The site on small ribosomal subunit protein bS6 poses a problem of mixed chemistry. Its strands and loops set aromatic and aliphatic side chains (Trp43, Tyr50, Phe60, Leu89) among charged ones (Glu5, Arg46, Arg47, Arg87, Glu94), so a binder has to cover greasy surface without stranding polar groups. All structures and binding effects described here are computed, and none comes from a laboratory test.

Target sequence: MREYELTFIVSPSGEEDQLQATIERVSRLVAGVEGEVTDVQPWGRRRLAYPIRHQRDGYFVTLRLRCRAQATAEIERALGLTEEVLRHLLVRWEAA

Starting minibinder, which is the initial lead: MSEEEKIFKEKAKKIVEILKEKYGENVLVFPEPDDMFSVIIPKVQMELSLKREDPEHVTFGYKGQFYEATFEEFEEIVKNN

Predicted complex (target, then binder):
Amino acid sequence: MREYELTFIVSPSGEEDQLQATIERVSRLVAGVEGEVTDVQPWGRRRLAYPIRHQRDGYFVTLRLRCRAQATAEIERALGLTEEVLRHLLVRWEAA
Amino acid sequence: MSEEEKIFKEKAKKIVEILKEKYGENVLVFPEPDDMFSVIIPKVQMELSLKREDPEHVTFGYKGQFYEATFEEFEEIVKNN
Repeated sequence: MREYELTFIVSPSGEEDQLQATIERVSRLVAGVEGEVTDVQPWGRRRLAYPIRHQRDGYFVTLRLRCRAQATAEIERALGLTEEVLRHLLVRWEAA
Repeated sequence: MSEEEKIFKEKAKKIVEILKEKYGENVLVFPEPDDMFSVIIPKVQMELSLKREDPEHVTFGYKGQFYEATFEEFEEIVKNN
């Protein structure tokens, strides 16, 4: 088991609950590969440094998660298929 | 390599150097299309972009504010905040 940091941006164009629903969906993806989300840090709704798919704003979220290294490819694949996720970046998390 | 591309790559390199000096290894570069350079720093909730077509301006959110700044202004904002 290794720790990872996942940052993703959620489209603001859905229903009011879309951020929370998306966080829960991502958590289920992680659980589906026998991983665990250990921390959730929403940044809030922020103006994007550049528009993505015509959106000028987005909800930024950073998760900390634990999973097997082999599971990261499936997590990234599933995030790439998640329509409300405008962008994601998954990196290994290392304590200083 | 065009003069614009040289400026873009040089500015992108300098941006990463400045940010890593302040935030260390928390500076994450997004994989982007060729037209953009983007950085995220989750520790301070910064998102920054540099466009290939306009490498003299840096667009970023930092500490609740949004900036469209020259490179020199970017340096001052990061240095002083």

Each mutant is built on the current lead and compared with it. Substituted residues belong to the binder, and the residues they contact belong to the target.

The first mutant changes leucine 48 to threonine, in strand 2, where the leucine only grazes Ala49. There is reason to expect much weaker binding, and no reliable pose emerges. So marginal a contact does not explain the loss; the leucine may support the binder's own fold.

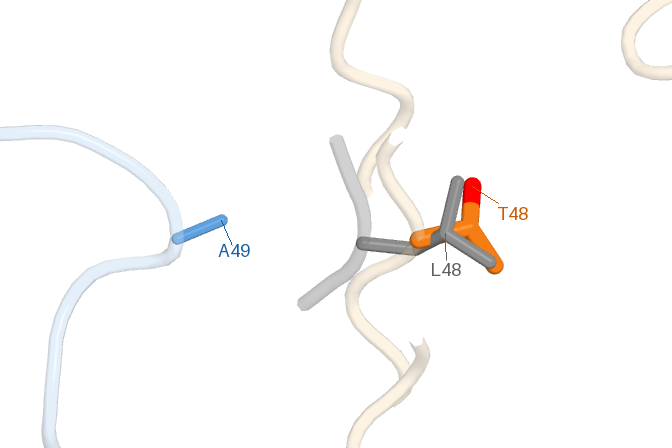
Leucine 48 to threonine beside Ala49, with the old side chain in gray, the new one in orange and target residues in blue. In every panel, a dashed line is a polar contact in that particular model; a bond that most other predictions lack is treated as absent in the text.

The next combines leucine 28 to aspartate, glutamate 47 to valine, threonine 59 to tryptophan and phenylalanine 66 to threonine. Leu28 rests on Leu89 and Val91. The other three lie against Ala49, with Glu47 also hydrogen-bonding to its backbone and touching Phe60, and Phe66 reaching Arg47. The set counts as a predicted loser for binding, with no dependable placement. Valine cannot make that hydrogen bond and tryptophan may crowd Ala49, but the effects are inseparable.

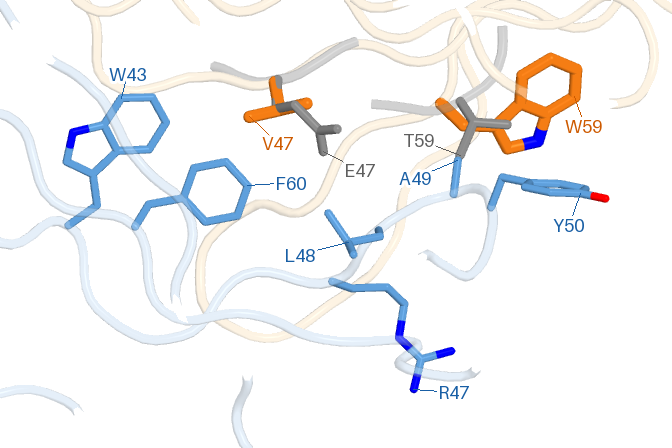
Glutamate 47 to valine and threonine 59 to tryptophan, with Arg47, Ala49 and Phe60.

Glutamate 32 to alanine comes with tyrosine 62 to arginine. The loop glutamate hydrogen-bonds to Tyr50 and forms a salt bridge with Arg87, while the tyrosine in strand 3 brushes Arg46. The computed verdict is a severely impaired binder whose position is uncertain. Removing an acid and adding a base plausibly suits this arginine-rich surface poorly.

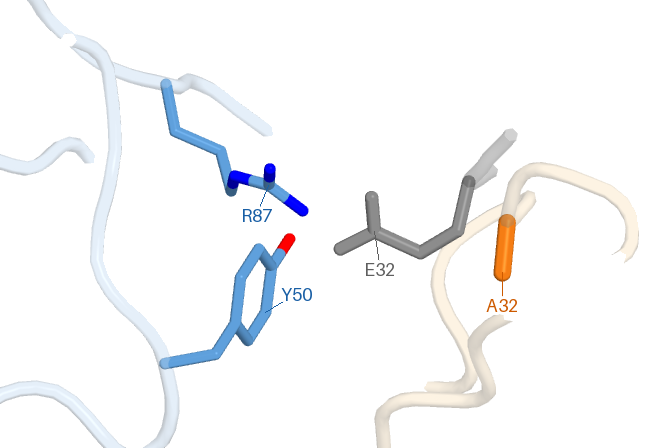
Glutamate 32 to alanine near Tyr50 and Arg87, overlaid on the earlier pose.

Proline 31 to valine and serine 38 to alanine alter a loop residue that skims Leu89 and a strand 1 residue that skims Tyr50. Together they are expected to lower affinity sharply, and the complex is not reliably placed. These faint contacts offer little explanation, though the proline may shape its loop.

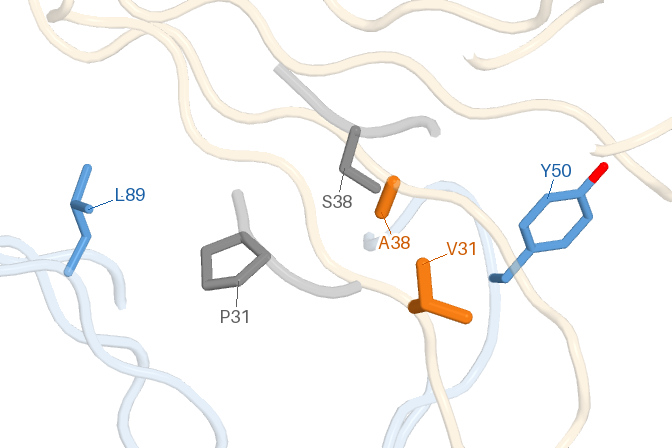
Proline 31 to valine and serine 38 to alanine, with Tyr50 and Leu89.

Another mutant joins phenylalanine 30 to leucine, glutamate 32 to asparagine, glutamine 45 to leucine and leucine 48 to histidine. Phe30 covers Arg87 and Leu89, Glu32 engages Tyr50 and Arg87, Gln45 meets Trp43 and makes a backbone hydrogen bond with Arg46, and Leu48 grazes Ala49. The modelled effect is a steep drop in affinity, without a trustworthy pose. Losing an aromatic ring and a salt bridge could both contribute.

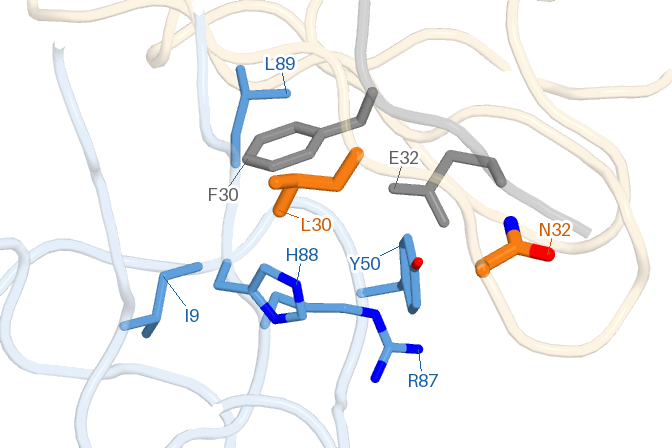
Phenylalanine 30 to leucine and glutamate 32 to asparagine, with Tyr50, Arg87 and Leu89.

Methionine 36 to leucine changes a strand 1 residue lying against Tyr50. Carrying it, the binder is predicted to bind better, and this becomes the current lead. Leucine keeps the contact, and the binder's Lys51 now reaches Tyr50 too. A less flexible hydrophobic side chain probably settles more readily on the ring.

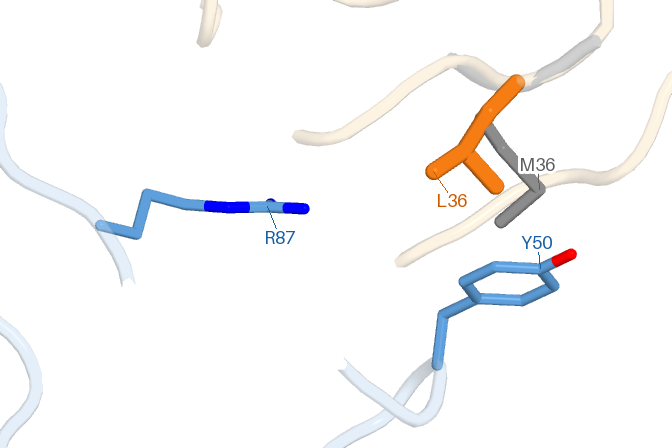
Methionine 36 to leucine, with Tyr50 and Arg87.

Leucine 36 to serine revisits that Tyr50 contact. There is reason to expect far weaker binding, and no convincing pose remains. Serine is presumably too small and polar to cover the ring as leucine and methionine do.

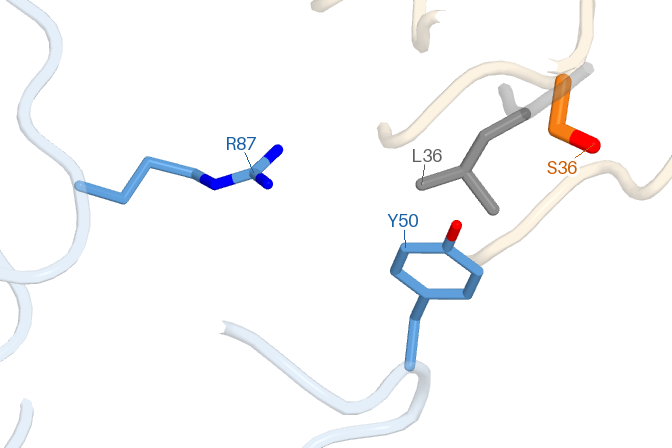
Leucine 36 to serine, with Tyr50 and Arg87.

Isoleucine 40 to alanine, glutamate 47 to tryptophan, serine 49 to aspartate and phenylalanine 66 to tryptophan arrive together. Ile40 sits on Thr7, Trp43 and Phe60. The others surround Ala49, with Glu47 bonding to its backbone and touching Phe60, and Phe66 extending to Arg47 and Leu48. This ranks as a heavy predicted loser, with no settled docking. It may open a cavity over Trp43 while overfilling the space around Ala49.

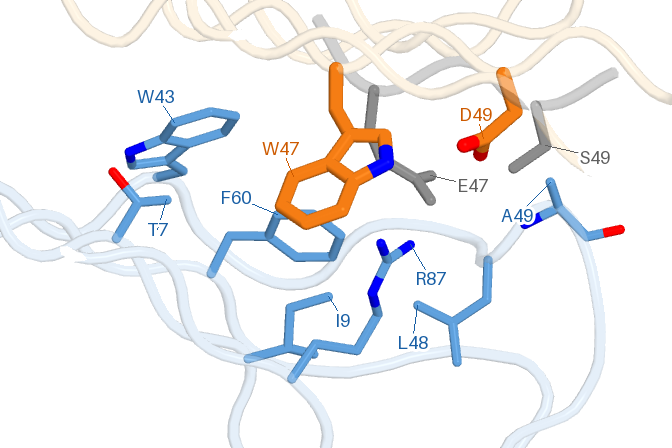
Glutamate 47 to tryptophan and serine 49 to aspartate, with Trp43, Ala49 and Phe60.

Threonine 59 to isoleucine alters a strand 3 contact with Ala49. The computed verdict is a greatly impaired binder. Isoleucine still touches Ala49, so the contacts leave this unexplained; the extra bulk or missing hydroxyl may matter.

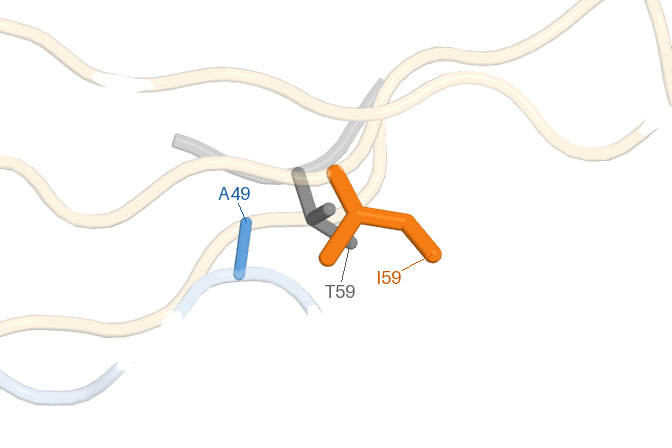
Threonine 59 to isoleucine beside Ala49.

Leucine 28 to lysine is paired with lysine 51 to proline. The loop leucine lies on Leu89 and Val91, and the strand 2 lysine on Tyr50. The pair is expected to raise affinity greatly and becomes the current lead. Lys28 retains only Val91, and Pro51 rests on Tyr50. The binder gains hydrogen bonds from Ser38 to Arg87 and from Glu53 to Tyr50, while its Pro42 leaves Glu5. Proline may stiffen the segment beside Tyr50, and lysine may suit the nearby acidic edge, but neither is tested alone.

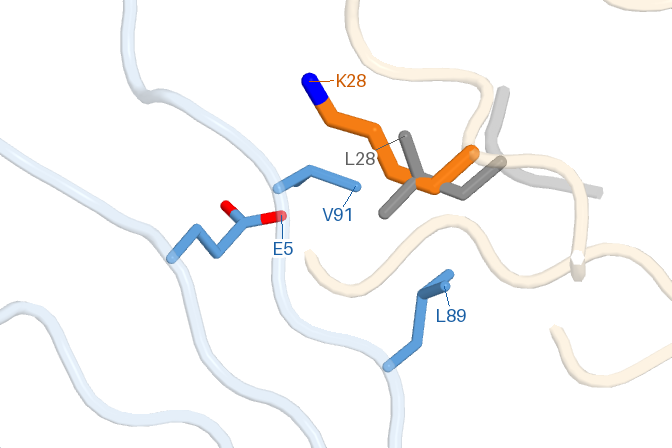
Leucine 28 to lysine, with Glu5, Leu89 and Val91.

The following mutant carries leucine 36 to isoleucine, proline 42 to alanine, serine 49 to arginine and phenylalanine 66 to histidine. Leu36 contacts Tyr50, Pro42 now contacts Trp43 and Thr62, Ser49 meets Ala49, and Phe66 spans Arg47 to Ala49. The modelled effect is much lower affinity. Ile36 has no steady partner, Ala42 scarcely reaches the proline's partners, Arg49 shifts to Tyr50, and His66 keeps only Arg47. The binder's Glu47 gains a salt bridge with Arg87, but its Pro51 and Glu53 lose Tyr50. Disruption around that ring probably outweighs the new ion pair.

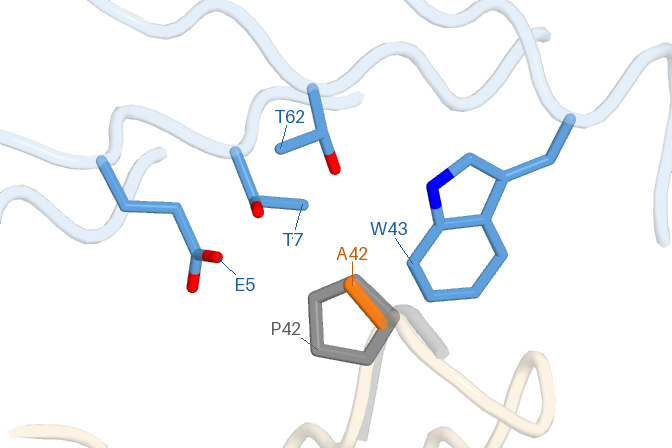
Proline 42 to alanine, with Trp43 and Thr62.

Proline 42 to arginine and serine 49 to alanine replace the loop contact with Trp43 and Thr62 and the strand 2 contact with Ala49. Carrying both, the binder is predicted to bind far worse than the current lead, and its pose is unresolved. Either substitution, or their combination, could be responsible.

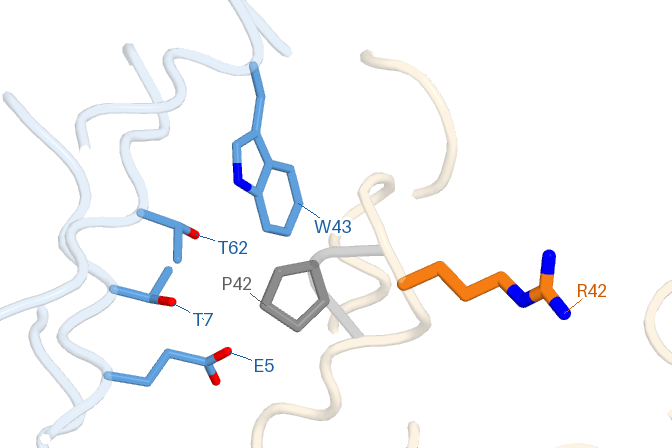
Proline 42 to arginine near Glu5, Trp43 and Thr62, overlaid on the earlier pose.

Proline 42 to arginine appears again, with valine 16 to leucine, valine 29 to glutamate and glycine 61 to asparagine. Pro42 lies on Trp43 and Thr62, and Val29 grazes Leu89. Val16 in helix 1 and Gly61 in strand 3 have no steady partner. There is reason to expect stronger binding, and this becomes the current lead.

Arg42 forms a salt bridge with Glu5, hydrogen-bonds to the Glu94 backbone and lies along Thr62 and Trp93. Asn61 bonds to the Arg47 backbone, while Leu16 and Glu29 add no contacts. Elsewhere on the binder, Glu25 reaches Glu94, Lys28 gains Glu5 and the Arg92 backbone, and Phe66 releases Leu48 and Ala49. The new polar links plausibly explain the gain, though no substitution is isolated. Arginine can evidently fit here, so the previous loss may reflect the missing Ser49 or the absence of these companions.

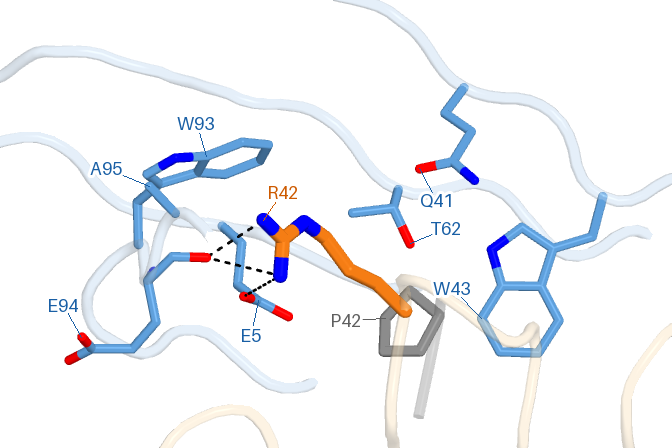
Proline 42 to arginine, with Glu5, Thr62, Trp93 and Glu94.

Asparagine 61 to leucine changes the residue bonded to the Arg47 backbone. It counts as a major predicted loser, with no credible pose. Since glycine was tolerated without that bond, greasy bulk beside a polar backbone is probably part of the cost.

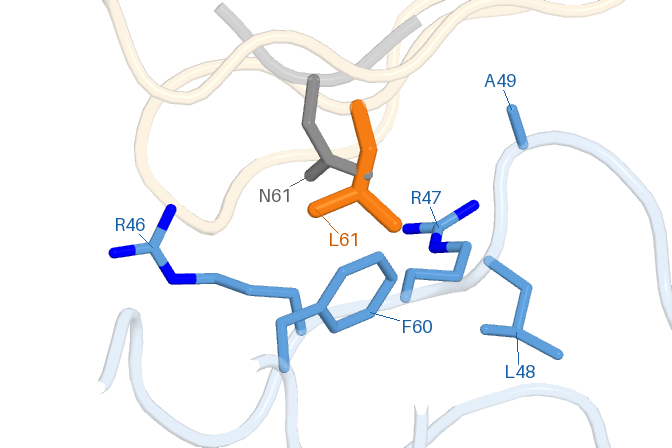
Asparagine 61 to leucine near Arg46 and Arg47, overlaid on the earlier pose.

Glutamine 45 to threonine accompanies asparagine 61 to aspartate. Gln45 lies on Trp43 and hydrogen-bonds to Arg46, and Asn61 bonds to the Arg47 backbone. The computed verdict is a badly impaired binder, with no firm placement. Threonine may be too short, and aspartate cannot donate a hydrogen bond as an amide can.

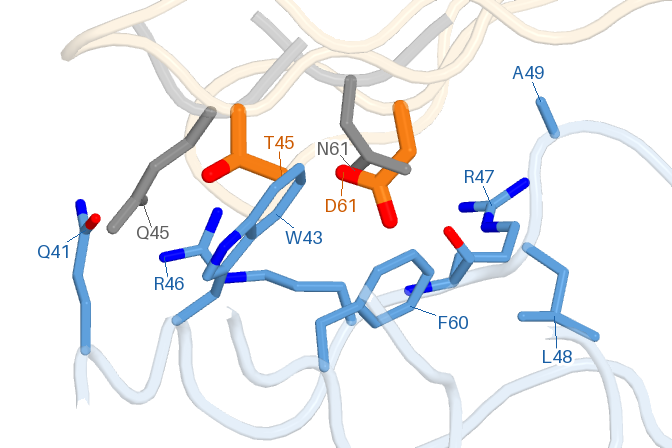
Glutamine 45 to threonine and asparagine 61 to aspartate near Trp43, Arg46 and Arg47, overlaid on the earlier pose.

Phenylalanine 30 to tyrosine, glutamine 45 to glutamate, glutamate 47 to threonine and proline 51 to tyrosine make up another mutant. Phe30 covers Arg87 and Leu89, Gln45 engages Trp43 and Arg46, and Pro51 rests on Tyr50. Glu47 touches Trp43, Phe60 and Ala49, bonding to the alanine's backbone. The set is expected to lower affinity drastically, and no dependable pose results. A shortened residue 47 and a bulkier residue 51 are plausible causes.

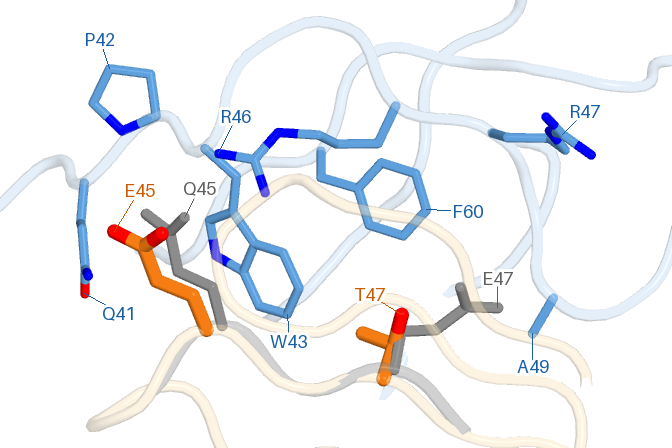
Glutamine 45 to glutamate and glutamate 47 to threonine near Trp43, Arg46 and Ala49, overlaid on the earlier pose.

The best design overall is predicted to bind far better than the start, through a confidently modelled interface. It carries Leu16, Lys28, Glu29, Leu36, Arg42, Pro51 and Asn61.

Final sequence: MSEEEKIFKEKAKKILEILKEKYGENVKEFPEPDDLFSVIIRKVQMELSLPREDPEHVTFNYKGQFYEATFEEFEEIVKNN

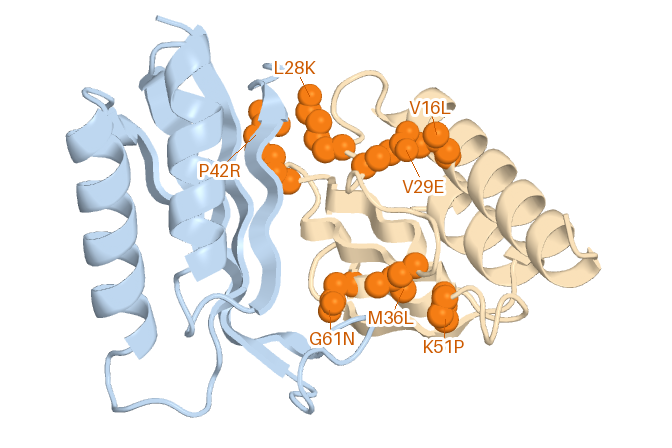
The final complex, with the target in pale blue, the binder in pale orange and side chains that differ from the start as orange spheres.

The predictions favor hydrophobic cover ringed by well-placed polar groups. The target's Tyr50 takes the binder's Leu36 and Pro51, plus a hydrogen bond from Glu53. Binder Phe30 and Ile40 cover the patch running from Leu89 to Trp43, with Ser38 bonding to Arg87. The acidic edge at Glu5 and Glu94 suits long basic side chains at binder positions 28 and 42. Along target Arg46 to Ala49, the favored arrangement is hydrogen bonds from Gln45, Glu47 and Asn61, small polar residues at 49 and 59, and Phe66 against Arg47.

The clearest things to avoid, each disfavored on its own, are serine at binder position 36, threonine at 48, isoleucine at 59 and leucine at 61. The predictions also argue against replacing Gln45, Glu47 or Ser49, although that evidence comes only from mutants with several substitutions.